Biochemist: One glutamate on a target loop sits among several heavy-chain side chains of this antibody Fv. What are we looking at?

Structural biologist: The target is a TfoX C-terminal domain-containing protein from Pseudomonadota. Every structure and outcome here comes from a computer prediction, with no binding measured at the bench.

Biochemist: The target sequence is: MRNIGKVSRLWLREIEVYNLNDLKACGAIAAYHMIKSIHPNATLNLLWALEGAILDIDWREIPESRKHELSKQLIP

The starting Fv is: VH: EVQLVESGGGLVQPGGSLKLSCAASGFIFSNIAMHWVRQASGKGLEWVGRIRLEFQNYATAYAASMRGRLTISRDDSKNTAFLQMNSLKSDDTAMYYCVILGPTYLHQWGQGTLVTVSS VL: DIVMTQSPLSLSVTPGEPASISCRSSQSLEDSDGDLLLEWYLQKPGQSPQPLIYLASLRASGVPDRFSGSGSGTDFTLKIIRVEAEDAGTYYCMQRLNRIATFGQGTRLEIK

Folding the sequences together gives this model.
């Protein structure tokens, strides 16, 4: 998966996300929340990496408008 | 802390059925796949099957030797996983464990529940 | 299902000496990200199994550095540099490729 290092792949496997299809089915927001519940040290950089992997782009190229939209979805 | 407690084991005749339960606490149960592993006395570990999460439609998989005789289910509202076993045979006699097989620190085994299949 | 074969099935080791356990899989355990989905577990007498190694070579939390894992493709090795009395038990390799798990048959380690 693009943007996803070894540590993040281990964290994704803990929530049953083994590949890109699993990540697309879960969604970046849900995956981030699930990982955060196990690994409180996870940062928003993880959320950007997950979204970038789903969109098949470098996470640094995610439009700021999209990052803002995702951030709004994090607020309960 | 994280706990897994199996129940429902016992003595059953060949051809019979049992439903095992796994009560979970200390973590967000709905975020974690649940596995069943068994161990016959003096024998090795045998993976039995697992159930995935809601976003995977609770997809299940079973060991080839067990396929067709088992149903794994879960009730996320009750933090409980289940193993329904049918058409039991004497070589199904074993300690049955529910297990979290996390690849990092979220790894947990229950104490096990004994299933004895004997006439 | 992927078949996991361990060797030896039993060994007896003098404290302070090395031990080596082999695990072979019926197919490659490498996933599309290049990760080797092979784990090692120790079951001490009267206890449930505890993790030792993830991803063929990463020690689990709290595992002493005298334990090391290595391998590639289908051939994997667990090494204990200097065996201690507390290392007695049965060692299992396990694969989890394709979200299905399979254990090896186990290697019983006895301390002389």
């Amino acid at each position: 998966m693009r943007n996803i290092g070894k540590v993040s792949r281990l964290w994704l496997r803990e929530i049953e996300v083994y590949n890109l299809n699993d990540l697309k089915a879960c969604g970046a927001i849900a995956a981030y929340h699930m990982i955060k519940s196990i690994h409180p040290n996870a940062t928003l950089n993880l959320l950007w990496a997950l979204e970038g992997a789903i969109l098949d782009i470098d996470w640094r190229e995610i439009p700021e408008s999209r990052k803002h939209e995702l951030s709004k979805q994090l607020i309960p | 802390e994280v706990q897994l407690v199996e129940s429902g084991g016992g003595l059953v005749q060949p051809g019979g059925s049992l439903k095992l339960s796994c009560a979970a606490s200390g973590f967000i149960f709905s975020n974690i796949a649940m596995h069943w592993v068994r161990q016959a006395s003096g024998k090795g570990l045998e993976w039995v099957g697992r159930i995935r999460l809601e976003f995977q439609n609770y997809a299940t998989a079973y060991a080839a030797s067990m396929r067709g005789r088992l149903t794994i289910s879960r009730d996320d509202s009750k933090n409980t996983a289940f193993l329904q076993m049918n058409s039991l045979k004497s070589d199904d006699t074993a300690m049955y464990y529910c297990v979290i097989l996390g690849p990092t620190y979220l790894h947990q085994w229950g104490q096990g529940t004994l299933v004895t299949v004997s006439s | 299902d992927i078949v996991m074969t361990q060797s030896p099935l039993s060994l007896s080791v003098t404290p302070g000496e090395p031990a080596s356990i082999s695990c072979r899989s019926s197919q490659s355990l490498e996933d599309s990200d290049g990760d080797l989905l092979l784990e090692w577990y120790l079951q001490k007498p009267g206890q449930s199994p505890q993790p030792l190694i993830y991803l063929a070579s990463l020690r689990a939390s709290g595992v002493p550095d005298r334990f090391s894992g290595s391998g590639s493709g289908t051939d994997f090795t667990l090494k204990i540099i200097r065996v201690e009395a507390e290392d007695a038990g049965t060692y299992y390799c396990m694969q989890r490729l394709n979200r299905i798990a399979t254990f090896g048959q186990g290697t019983r380690l006895e301390i002389k």

With the heavy chain (HC) and light chain (LC) each numbered sequentially, how do they meet the target?

Structural biologist: The glutamate is target E16, which touches HC A33, R52, L53 and Q56. CDR-H3 lies against target L10 and E14, while aspartates in CDR-L1 face target R9 and R13. Each mutant is compared with the parent, the best design so far.

Biochemist: What does HC Q56R do in CDR-H2?

Structural biologist: Predicted affinity decreases. The glutamine hydrogen-bonds to the backbone of target E16, and arginine trades that for a salt bridge with target D22. LC D35 also loses hold of target R13. The new charge pair apparently cannot cover those losses.

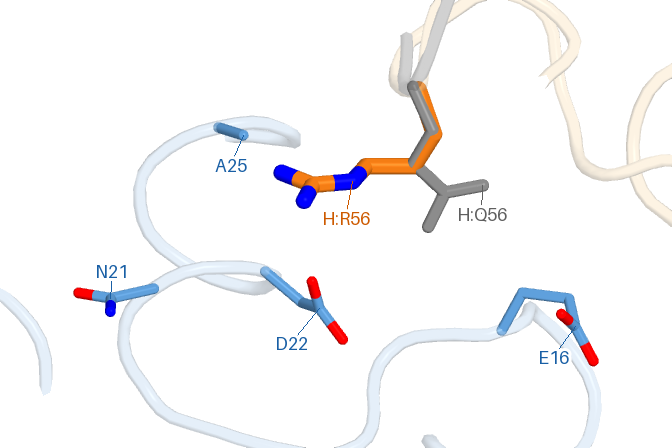
HC Q56R near target E16 and D22, with the old side chain gray, the new one orange and target residues blue. Only one of the repeated predictions is pictured each time, with dashes for its possible hydrogen bonds; only those that persist from model to model count as bonds in the text.

Biochemist: And HC P103K, in CDR-H3?

Structural biologist: Predicted affinity is about the same. Like proline, lysine rests against target E14, and it adds a salt bridge to E16 and a hydrogen bond to the R13 backbone. HC L106 leaves target I38, however, and the cost of ordering a flexible lysine may also offset the additions.

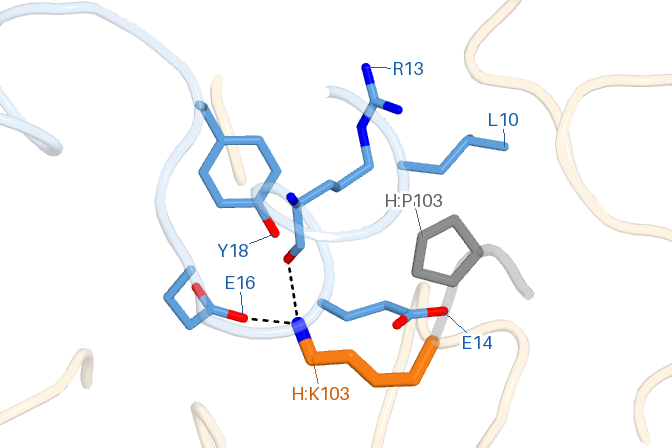
HC P103K with target R13, E14 and E16.

Biochemist: What about HC L53Y?

Structural biologist: That brings a large predicted loss. The CDR-H2 leucine lies against target E16, but with tyrosine the complex cannot be modelled reliably. The ring may be too bulky, though there are no trustworthy contacts to confirm it.

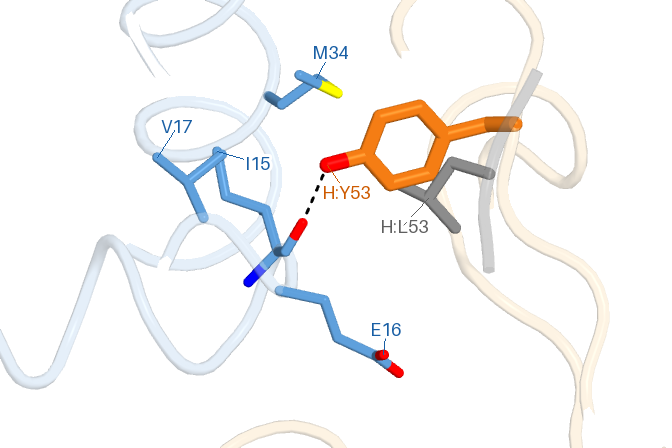
HC L53Y with target I15, E16, V17 and M34.

Biochemist: Next door, how does HC R52H fare?

Structural biologist: Predicted affinity is lower. Arginine forms salt bridges with target E16 and D22 and hydrogen-bonds to the E16 backbone. Histidine still touches and hydrogen-bonds to E16, but it is shorter and mostly neutral. LC R99 picks up D22, seemingly an inadequate replacement.

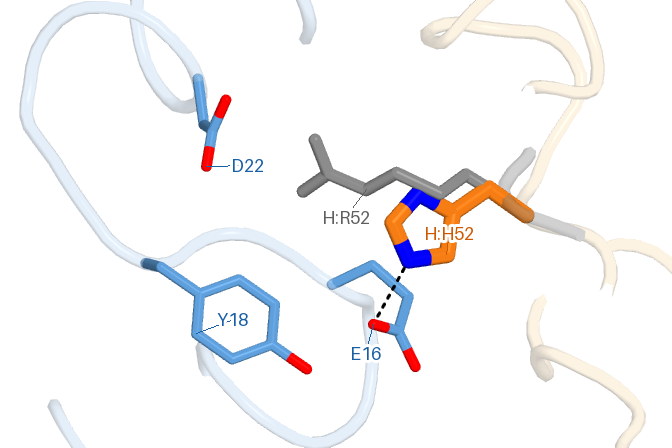
HC R52H with target E16, Y18 and D22.

Biochemist: Does HC T104V change anything?

Structural biologist: Predicted affinity holds steady. This CDR-H3 threonine contacts target L10 and hydrogen-bonds to E14, whereas valine has no hydroxyl and only grazes them. Those contacts seem to contribute little on balance.

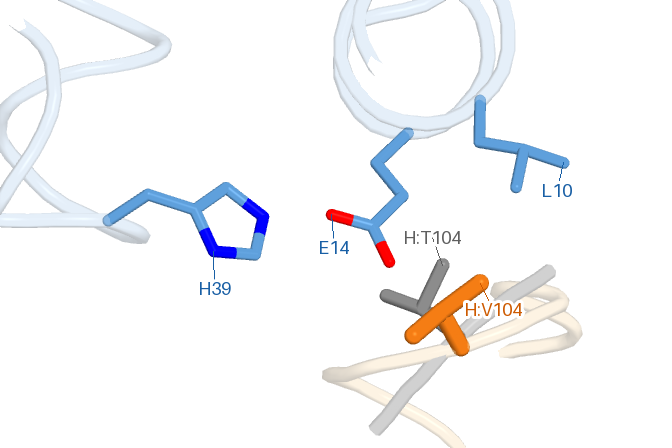
HC T104V with target L10, E14 and H39.

Biochemist: Over in CDR-L1, what comes of LC D35Q?

Structural biologist: A predicted loss. The aspartate pairs with target R9 and R13, while neutral glutamine merely leans on R9. This basic stretch of helix probably prefers a negative charge opposite it.

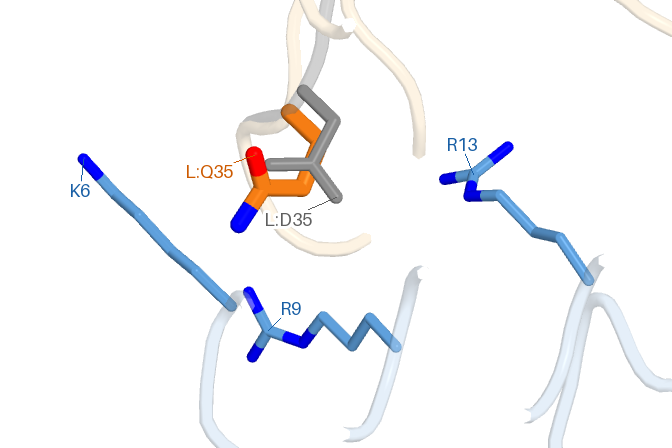
LC D35Q with target K6, R9 and R13.

Biochemist: And the same substitution nearby, LC D33Q?

Structural biologist: Predicted affinity is essentially unchanged. The aspartate touches target R9 and hydrogen-bonds to the M1 backbone. Glutamine does both and also reaches the backbone of target Y18. There was no salt bridge to lose, which may be why the charge is dispensable.

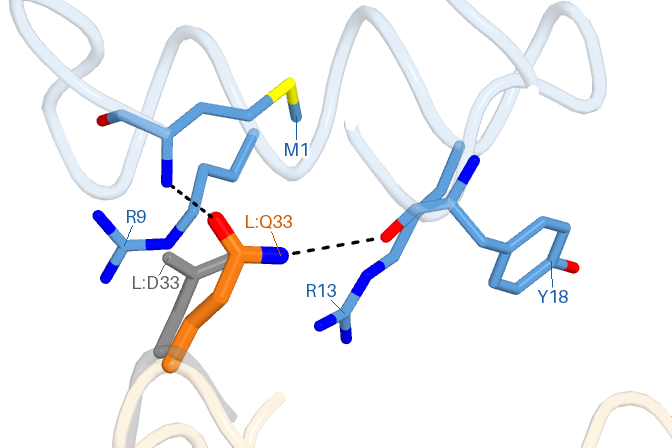
LC D33Q with target M1, R9 and Y18.

Biochemist: What about LC D33Y?

Structural biologist: Predicted affinity increases, and this mutant becomes the parent. Tyrosine gives up the backbone hydrogen bond and lies against target M1 and R9. A broad ring suits methionine and arginine side chains, which may explain its advantage over glutamine. Contacts also shift elsewhere, with HC F55 meeting target E16 and HC Y105 meeting E14, so the benefit need not be purely local.

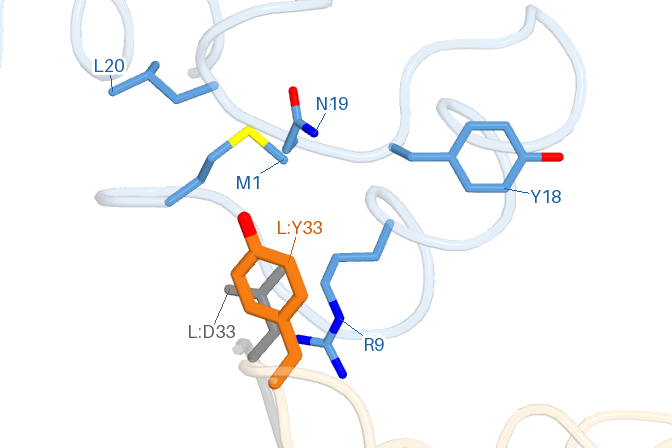
LC D33Y with target M1, R9 and Y18.

Biochemist: On that parent, what does HC A33W do in CDR-H1?

Structural biologist: Predicted affinity decreases sharply. The alanine sits directly against target E16, and tryptophan leaves no dependable model of the complex. My inference is that a methyl group fits where an indole cannot.

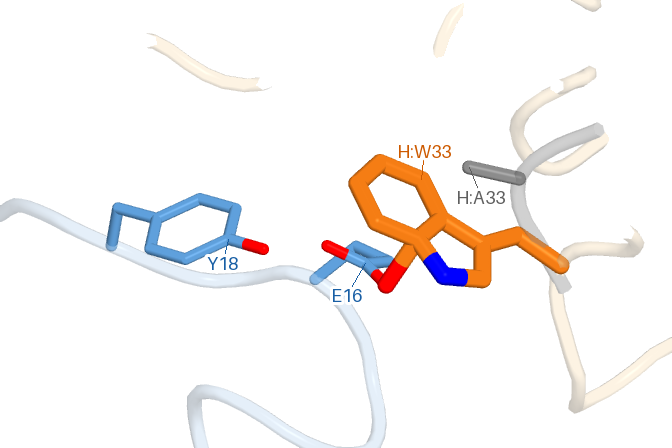
HC A33W with target E16 and Y18.

Biochemist: How about LC L37Y, in CDR-L1?

Structural biologist: Predicted affinity is lower. Leucine hardly reaches target R13, and tyrosine does settle against it. But HC T104 and Y105 lose their packing against target E14, and HC F55 against E16. The larger ring may nudge the heavy chain out of position.

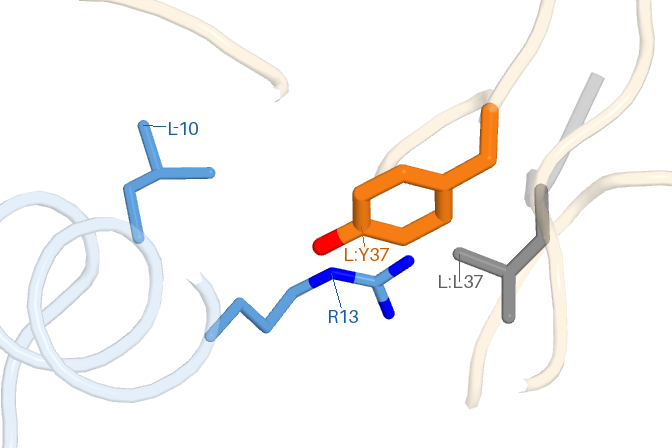
LC L37Y with target L10 and R13.

Biochemist: And HC P103I?

Structural biologist: There is no appreciable predicted change. In this parent the proline has no consistent contact with the target. Isoleucine hydrogen-bonds to target E14 through its backbone, using an amide hydrogen that proline lacks, while HC T104 trades packing on E14 for a backbone bond. The rearrangement appears to break even.

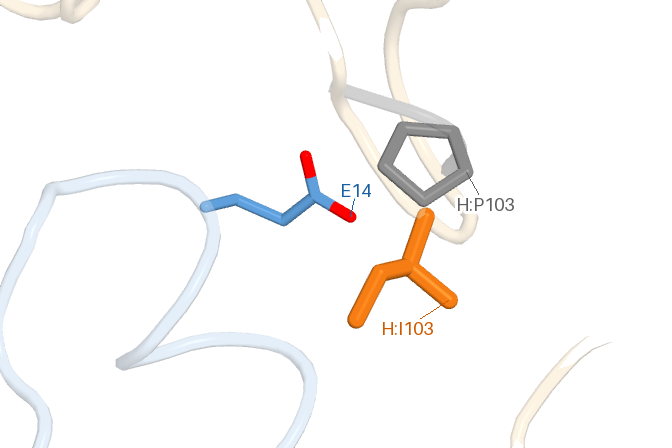
HC P103I with target E14.

Biochemist: What does HC R52H do with LC Y33 present?

Structural biologist: This time the predicted loss is large. Histidine again keeps contact with target E16 but forfeits the salt bridges to E16 and D22, and LC R99 again takes up D22. The HC F55 and Y105 contacts that arrived with LC Y33 also vanish, perhaps explaining the steeper fall.

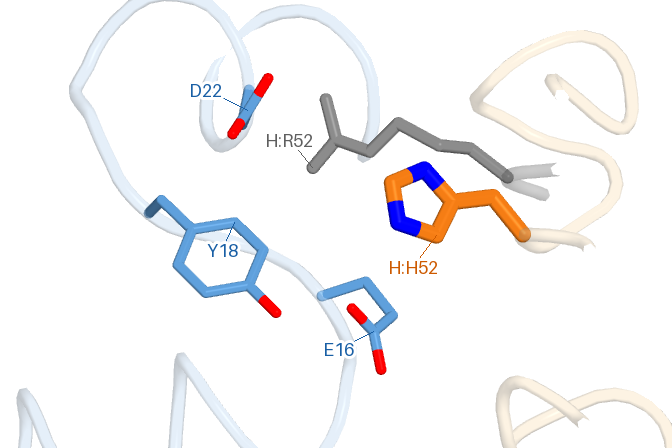
HC R52H with target E16, Y18 and D22.

Biochemist: What happens with LC D31A?

Structural biologist: Predicted affinity decreases. The CDR-L1 aspartate has a salt bridge to target R13, which alanine scarcely touches. HC F55 also slips from target E16 and D22, and HC Y105 stops packing against E14, so this mutant cannot pin the loss on charge alone.

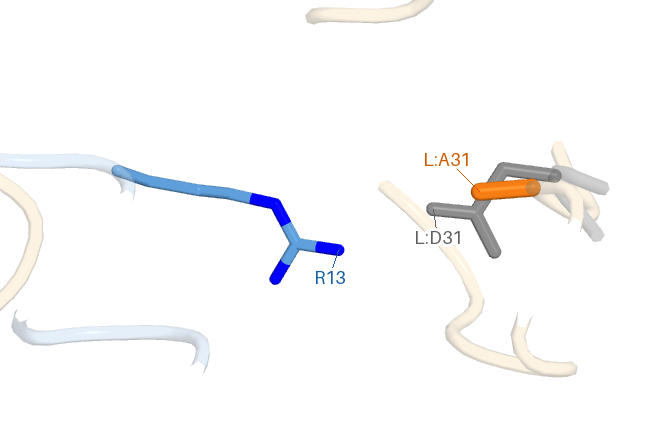
LC D31A with target R13.

Biochemist: Back in CDR-H2, how does HC Q56N compare?

Structural biologist: It gives a predicted gain and joins LC D33Y in the parent. Asparagine keeps the hydrogen bond to the target E16 backbone with a shorter side chain, which might be easier to hold in place. The contacts themselves do not explain the gain: none is added, and a little packing against target E14 and R13 disappears.

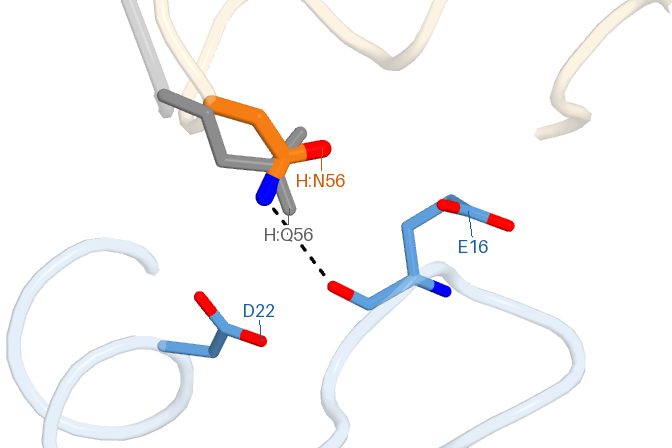
HC Q56N with target E16 and D22.

Biochemist: What does LC L37D do to that parent?

Structural biologist: Predicted affinity stays level. Where leucine only brushed target R13, aspartate forms a salt bridge. Meanwhile LC D35 switches from R13 to target K6, and LC R96 ends up near the like-charged R13. It looks more like an exchange of partners than added attraction.

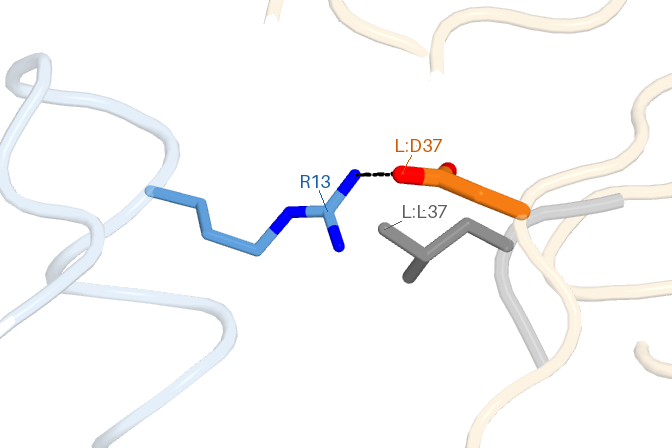
LC L37D with target R13.

Biochemist: And LC D31S?

Structural biologist: Predicted affinity is about the same. Serine makes no lasting target contact, and both LC 31 and LC D35 lose their salt bridges to target R13. Instead, LC L37 packs against R13 and the LC R96 backbone hydrogen-bonds to it. So charge at LC 31 is not essential here. Serine's polarity might set it apart from alanine, but their parents differ too.

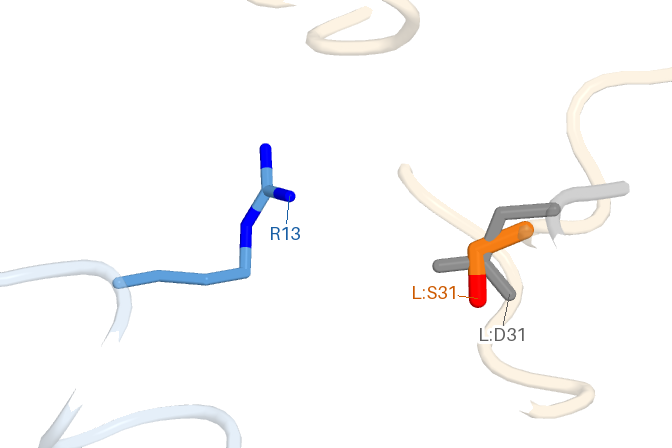
LC D31S with target R13.

Biochemist: Which design comes out best overall?

Structural biologist: The one carrying LC D33Y and HC Q56N. Its predicted affinity is much higher than the starting design's, and its interface is modelled with confidence.

Its sequence is: VH: EVQLVESGGGLVQPGGSLKLSCAASGFIFSNIAMHWVRQASGKGLEWVGRIRLEFNNYATAYAASMRGRLTISRDDSKNTAFLQMNSLKSDDTAMYYCVILGPTYLHQWGQGTLVTVSS VL: DIVMTQSPLSLSVTPGEPASISCRSSQSLEDSYGDLLLEWYLQKPGQSPQPLIYLASLRASGVPDRFSGSGSGTDFTLKIIRVEAEDAGTYYCMQRLNRIATFGQGTRLEIK

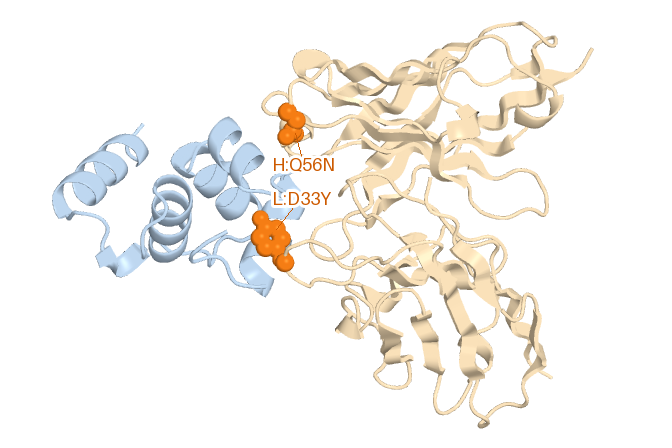
The final complex, with the target pale blue, the binder pale orange and the side chains that differ from the start as orange spheres.

Biochemist: So what does this target want from a binder?

Structural biologist: Around target E16, the predictions favor a close fit: arginine at HC 52 to pair with E16 and D22, a short amide at HC 56 for the E16 backbone, and the existing alanine and leucine at HC 33 and 53. HC F55 covers target V17, A25 and C26, though no substitution tests it.

On the basic side, they favor an aromatic ring at LC 33 against target R9, aspartate at LC 35 facing R9 and R13, and aspartate or serine over alanine at LC 31. HC 103 and 104 tolerate the substitutions tried.

They argue against large rings at HC 33, HC 53 or LC 37, histidine at HC 52 and arginine at HC 56. Extra salt bridges are no sure route either: those introduced at HC 56, HC 103 and LC 37 all come with losses elsewhere and bring no predicted gain.